# A nanobody against the strands and loops of a bacterial KTSC domain

A phenylalanine on a β-strand lay at the heart of the modelled binding site on the target, a bacterial KTSC domain-containing protein. Hydrophobic and charged residues surrounded it, and a proline-containing loop extended the surface. All structures and outcomes described here were computed, and none was checked by experiment.

Target sequence: MNINDYITRLESIITSSSLIASYNLNIDRKTNEIVFISGFIEFRYSSILDFKEFIEKTDKGIEKYKYAYNYRKGSNNLFRYDNAPDPRAKNLKTFPYHKHLEDGNITESKQMELTDIINEIENLFISEDND

Starting nanobody: QLQLVESGGGLVQAGGSLRLSCTASGFTFDMGWFRQGPGKEREFVASIFWKSGYTYYADSVKGRFTISRDNAKNTLYLQMNSLKSEDTAVYYCAAVDIFRPDKPEEAAYWGKGTRVTVSS

Residues were numbered sequentially along each chain, not by an antibody scheme. In the starting model, binder F49, I98 and F99 met that phenylalanine, target F54, while binder F29 and Y109 reached the loop at target P85 and P87. At each step, a script made several changes to the parent sequence, meaning the best design up to that point.

## The strand surface around target F54

Step 1 combined S52→A and I98→G. Binder S52 had only grazed target I34 and E56, whereas I98 had rested against target F54, Y65 and K66. The variant was a poorer predicted binder and was dropped. It could not be placed reliably on the target. Glycine probably removed useful hydrophobic packing and loosened the binder loop, although the two changes were not tested separately.

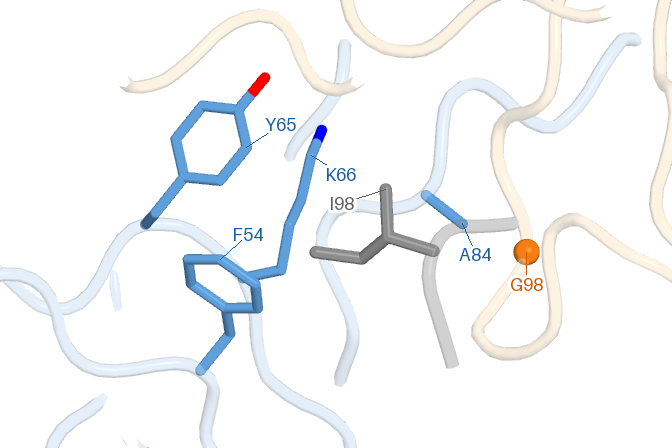
I98→G is overlaid on the parent pose near target F54, Y65 and K66, with the old side chain in gray, the new residue in orange and target residues in blue. Only one of the repeated predictions is pictured each time, with dashes for its possible hydrogen bonds; the description keeps to bonds found in a majority of the models.

Step 2 introduced W50→Y, S52→D and Y109→N. Binder W50 had brushed target Y65, S52 had lain at the edge of target I34 and E56, and Y109 had covered target P87. Computed binding went down sharply, and the parent sequence stayed. No dependable pose emerged. Aspartate may have been repelled by target E56, and asparagine lacked a ring to lay against the proline.

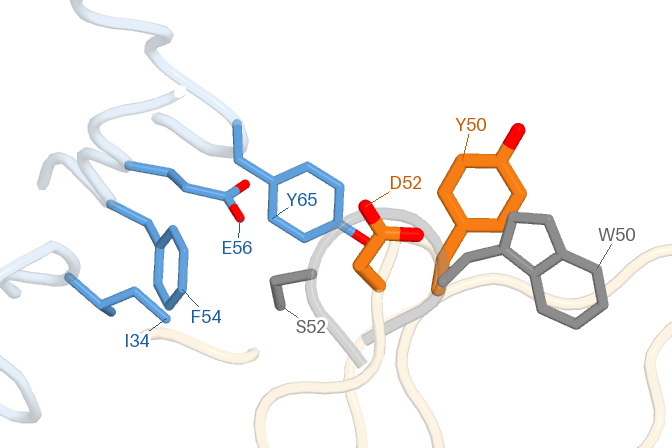
W50→Y and S52→D are shown with target I34, F54, E56 and Y65.

Step 3 paired S52→G with V96→G. Binder S52 had its light contact with target I34 and E56, and V96 had no persistent contact with the target. The calculation strongly disfavored the pair, which was discarded. The binding geometry was uncertain, and the old contacts did not explain the loss. The valine may have supported the binder loop carrying I98 and F99.

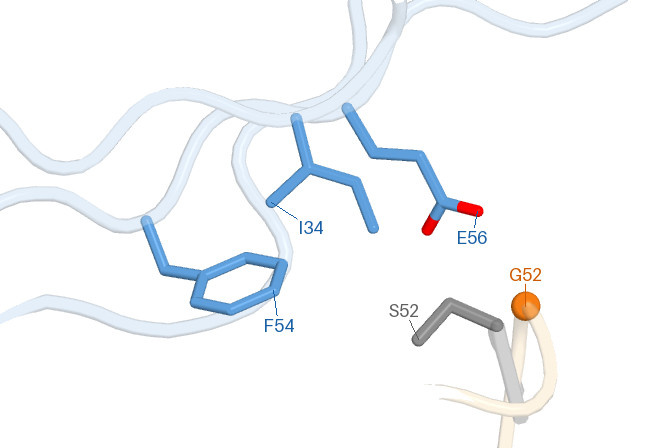
S52→G is overlaid on the parent pose beside target I34, F54 and E56.

In step 4, the changes were F49→L and Y54→W. Binder F49 had lain against target F36 and F54, and binder Y54 against target K30, T31 and I34. The result was inferior by the score and was not kept. Without a trustworthy pose, the cause remained open. One possibility was that tryptophan fitted poorly in the space the tyrosine had occupied.

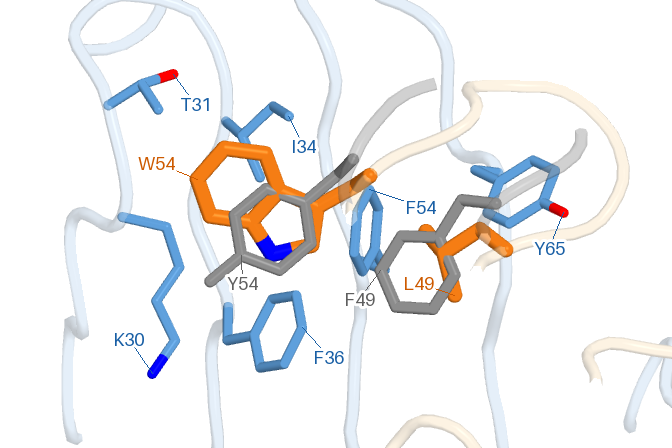
Y54→W and F49→L appear with target K30, T31, I34, F36 and F54.

Step 5 made D30→E, S52→R and F99→N. Binder D30 had formed a hydrogen bond with target Y65 and a salt bridge with K66, while S52 had skimmed target I34 and E56. Binder F99 had nestled among target F36, K52, E53, F54, K66 and Y67. This was a much poorer predicted binder, and it was set aside. Its placement was unresolved. A small polar amide was unlikely to replace a phenyl ring among aromatic residues and lysine chains, though the other changes may have contributed.

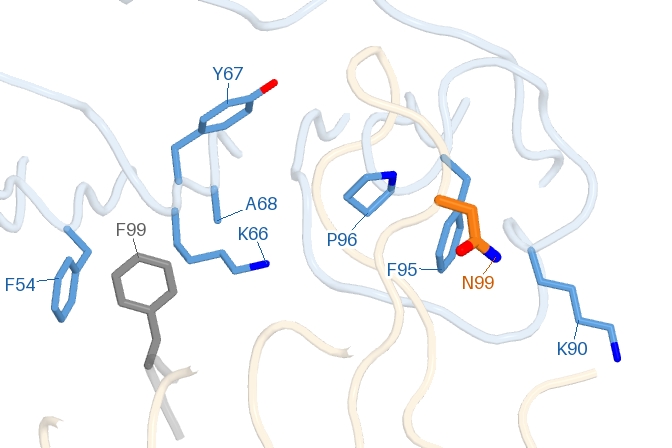
F99→N is overlaid on the parent pose, with target F54, K66 and Y67 among the residues drawn.

Step 6 altered adjacent binder residues through I98→F and F99→Q. Both had touched target F54 and K66, with I98 also reaching Y65 and F99 extending to F36, K52, E53 and Y67. Computed binding fell steeply, leaving the parent sequence in place. The model gave no reliable arrangement. As in step 5, a polar amide had replaced the ring at position 99, and a new ring next door apparently did not compensate.

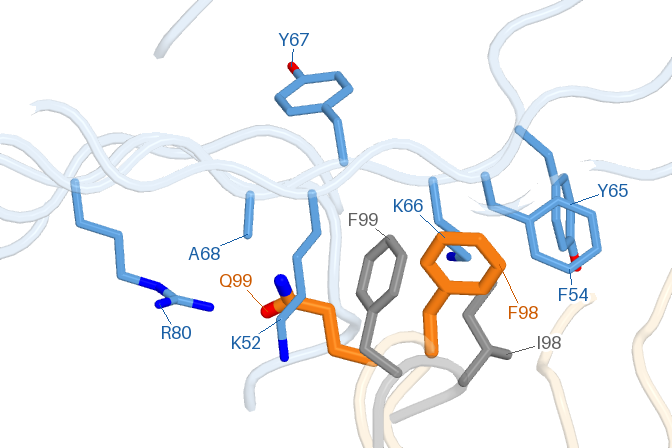
F99→Q and I98→F are overlaid on the parent pose near target K52, F54, Y65, K66 and Y67.

## The target's P85–K90 loop and the strand at E56

Step 7 combined F49→L with Y109→W. Binder F49 had contacted target F36 and F54, and Y109 had contacted target P87. The calculation favored this variant, which became the parent sequence. Binder W109 lay against target P87 and K90 and formed a hydrogen bond with the backbone of P85. Binder L49 retained only target F54, and binder F29 gained target F95. The tryptophan was the likelier source of the gain, since its indole offered both a broad face and an NH donor, but it was not tested alone.

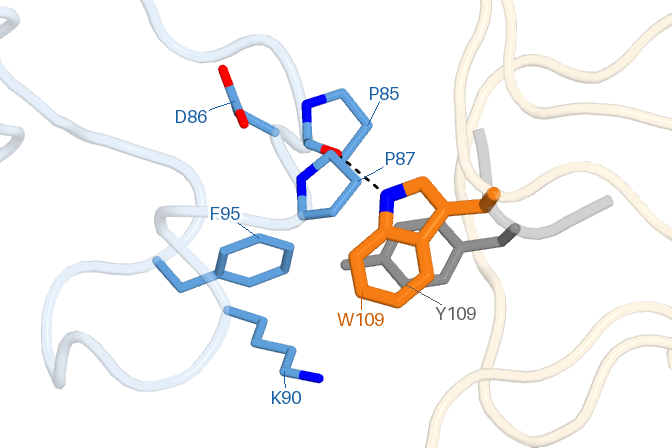
Y109→W is shown with target P85, D86, P87, K90 and F95.

Step 8 applied F29→L, L49→Y and S52→G. Binder F29 had rested on target P85 and F95, L49 had met target F54, and S52 had just reached target I34. Computed binding went up greatly, and all three changes entered the parent sequence.

Binder Y49 now fitted against target I34, F54, E56 and Y65 and made a hydrogen bond to E56. Binder L29 kept target P85, and G52 had no lasting contact. Elsewhere, binder W50 settled against target Y65, K51 gained a salt bridge to target E56, and Y54 reached target F36. Tyrosine plausibly suited this mixed surface by presenting a ring to the hydrophobic residues and a hydroxyl to the carboxylate. Glycine may have helped the surrounding loop adjust, and its acceptance here pointed toward V96→G as the problem in step 3.

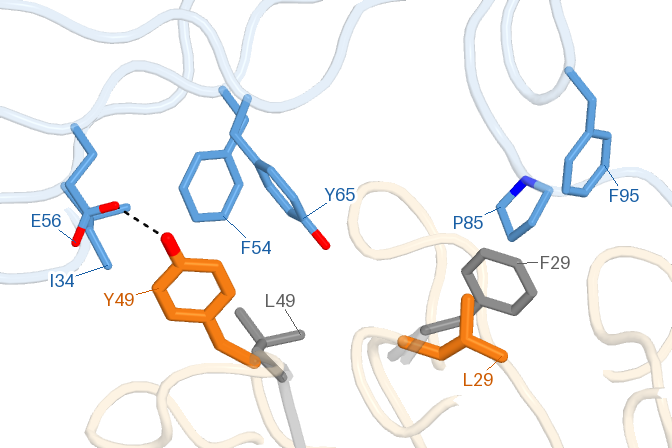
L49→Y and F29→L appear with target I34, F54, E56, Y65, P85 and F95.

Step 9 introduced Y49→F, Y54→F and W109→Y. Besides their packing, binder Y49 and W109 had made hydrogen bonds to target E56 and the P85 backbone, respectively. Binder Y54 had touched target K30, T31 and F36. The variant was far inferior by the score and was rejected. Binder F49 preserved the packing but lacked the hydrogen bond, and Y109 only skimmed the target loop. The new phenylalanine at binder position 54 met target K30, I34, F36 and F54. The lost hydrogen bonds and looser loop contact offered the simplest explanation.

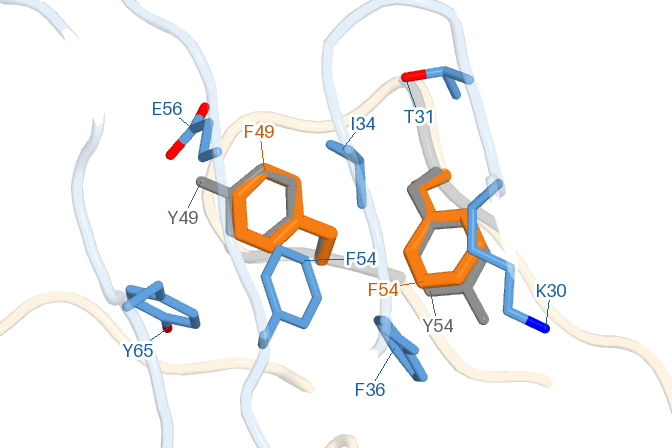
Binder Y49→F and Y54→F are drawn with target K30, T31, I34, F36, F54, E56 and Y65.

Step 10 joined T28→D to Y49→F and W109→Y. Binder T28 had lightly touched target Y65, while Y49 and W109 had engaged target E56 and the proline loop. The calculation strongly disfavored this set, and the parent sequence was retained. Binder D28 remained marginal, F49 again packed without a hydrogen bond, and Y109 made only glancing contacts. The two changes shared with step 9 probably caused both losses, though their separate effects were unknown.

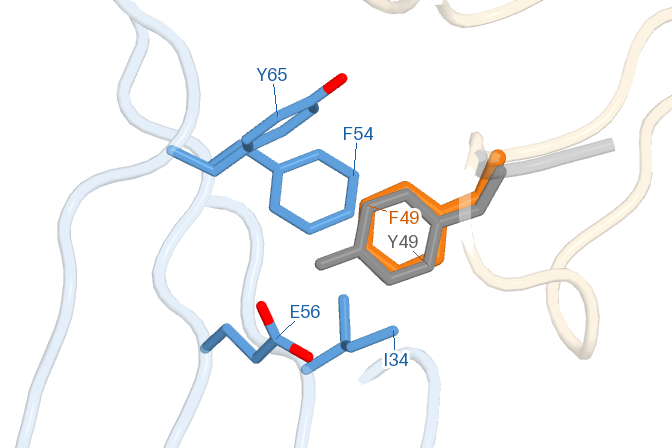
Y49→F is shown beside target I34, F54, E56 and Y65.

## The aromatic patch and its charged rim

Step 11 made Y49→V, I98→W and F99→W. All three binder residues had contacted target F54, with Y49 also bonded to target E56 and the other two lying against target K66. Predicted binding dropped markedly, and none of the changes was kept. No credible pose was obtained. Valine was presumably too short to replace the tyrosine, and adjacent tryptophans may have crowded the strand surface.

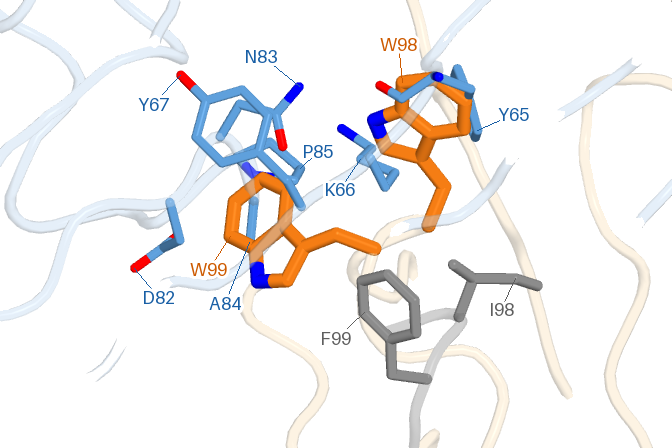
F99→W and I98→W are overlaid on the parent pose near target Y65, K66, Y67 and D82 through P85.

Step 12 combined K51→R, G53→L and Y54→Q. Binder K51 had formed salt bridges with target E56 and E63, G53 had grazed target T31, and Y54 had lain against target K30, T31 and F36. The result was a far poorer predicted binder and was discarded. Binder R51 paired only with target E56, and Q54 scarcely reached target K30. Binder L53 took up target I34, and I98 gained target Y65, but the unchanged Y49 lost target I34 and E56, including its hydrogen bond. This suggested that the altered loop had displaced the tyrosine.

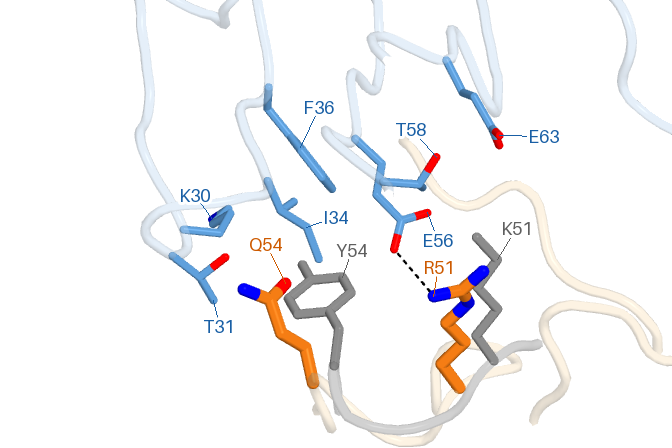
K51→R and Y54→Q appear with target K30, T31, F36, E56 and E63.

In step 13, Y49→Q accompanied R100→A. Binder Y49 had spanned target I34, F54, E56 and Y65, while R100 had sat near target K52, another positive charge. By the score, the variant was greatly inferior, so the parent sequence stood. Binder Q49 only brushed target F36 and F54, and A100 made no consistent contact. Binder K51 gained target Y65, but Y54 and F99 both lost target F36. Any relief of charge repulsion seemed to be outweighed by the loss of aromatic packing.

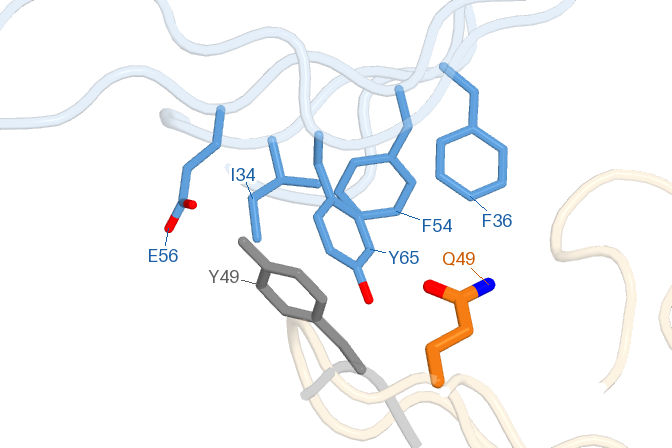
Y49→Q is drawn with target I34, F36, F54, E56 and Y65.

Step 14 paired Y49→N with F99→H. Binder Y49 had reached from target F54 to E56, and F99 had occupied the patch around target F36, F54 and Y67. The pair was heavily disfavored by the calculation and was dropped. New contacts could not be assigned with confidence. Asparagine lacked the tyrosine's ring and reach, and histidine was probably too small and polar to stand in for phenylalanine.

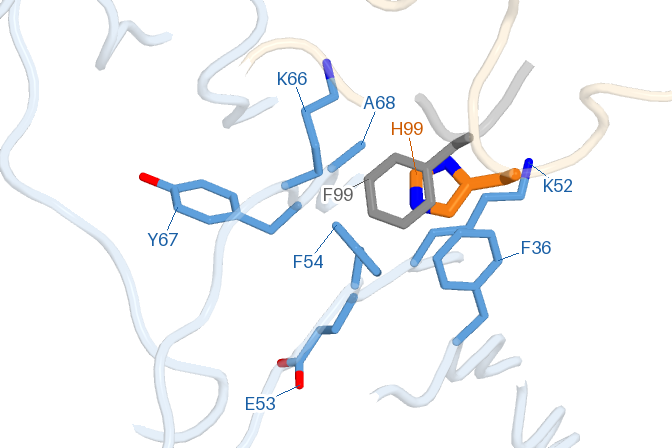
F99→H is shown among target F36, K52, E53, F54, K66 and Y67.

Step 15 introduced I98→T and R100→K. Binder I98 had rested on target F54 and K66, and R100 had been close to target K52. Computed binding went down substantially, and the parent sequence was kept. The pose was again uncertain. Threonine preserved the branched shape but put a hydroxyl into a largely nonpolar contact, a likely cost, while lysine left the positive charge in place.

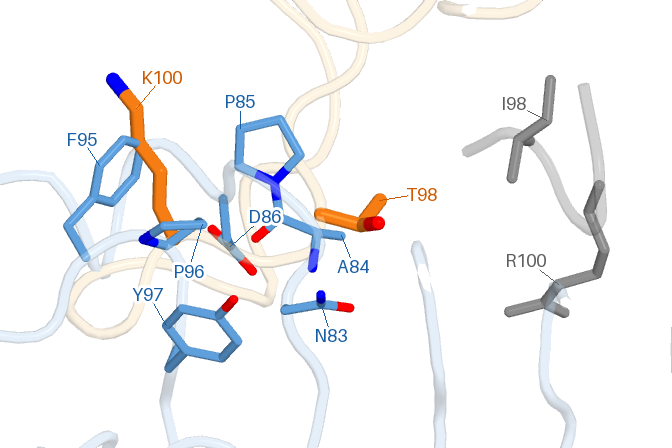
R100→K and I98→T are overlaid on the parent pose, with target N83 through D86 and F95 through Y97 drawn.

## The whole interface

The best design came from step 8 and differed from the start by F29→L, F49→Y, S52→G and Y109→W. It was a far better predicted binder than the starting nanobody, although its interface was modelled with only moderate confidence.

Final nanobody: QLQLVESGGGLVQAGGSLRLSCTASGFTLDMGWFRQGPGKEREFVASIYWKGGYTYYADSVKGRFTISRDNAKNTLYLQMNSLKSEDTAVYYCAAVDIFRPDKPEEAAWWGKGTRVTVSS

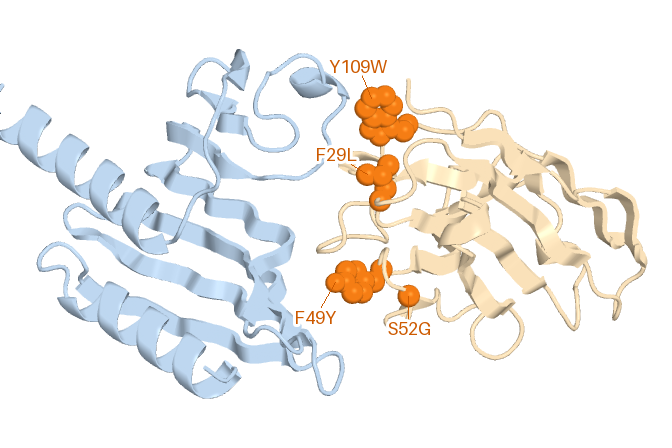
The final complex is shown with the target in pale blue, the binder in pale orange and the side chains that differ from the start as orange spheres.

Because every step changed several residues, preferences at single positions remained inferences. On the strands, the predictions favored hydrophobic packing around target F54, supplied by isoleucine at binder position 98 and phenylalanine at 99. They also favored aromatic side chains able to donate a hydrogen bond: tyrosine at 49 for target E56, and tryptophan at 109 for the P85–K90 loop. Supporting these were binder K51 opposite target E56 and E63, Y54 against target K30, T31 and F36, and D30 and W50 at target Y65. Leucine at binder position 29 and glycine at 52 were compatible with this arrangement.

The calculation disfavored variants with polar or bulkier residues at binder positions 98 and 99, glycine at 96 or 98, or replacements for Y54. It likewise disfavored every variant that gave up the ring or hydroxyl of Y49 or the indole of W109.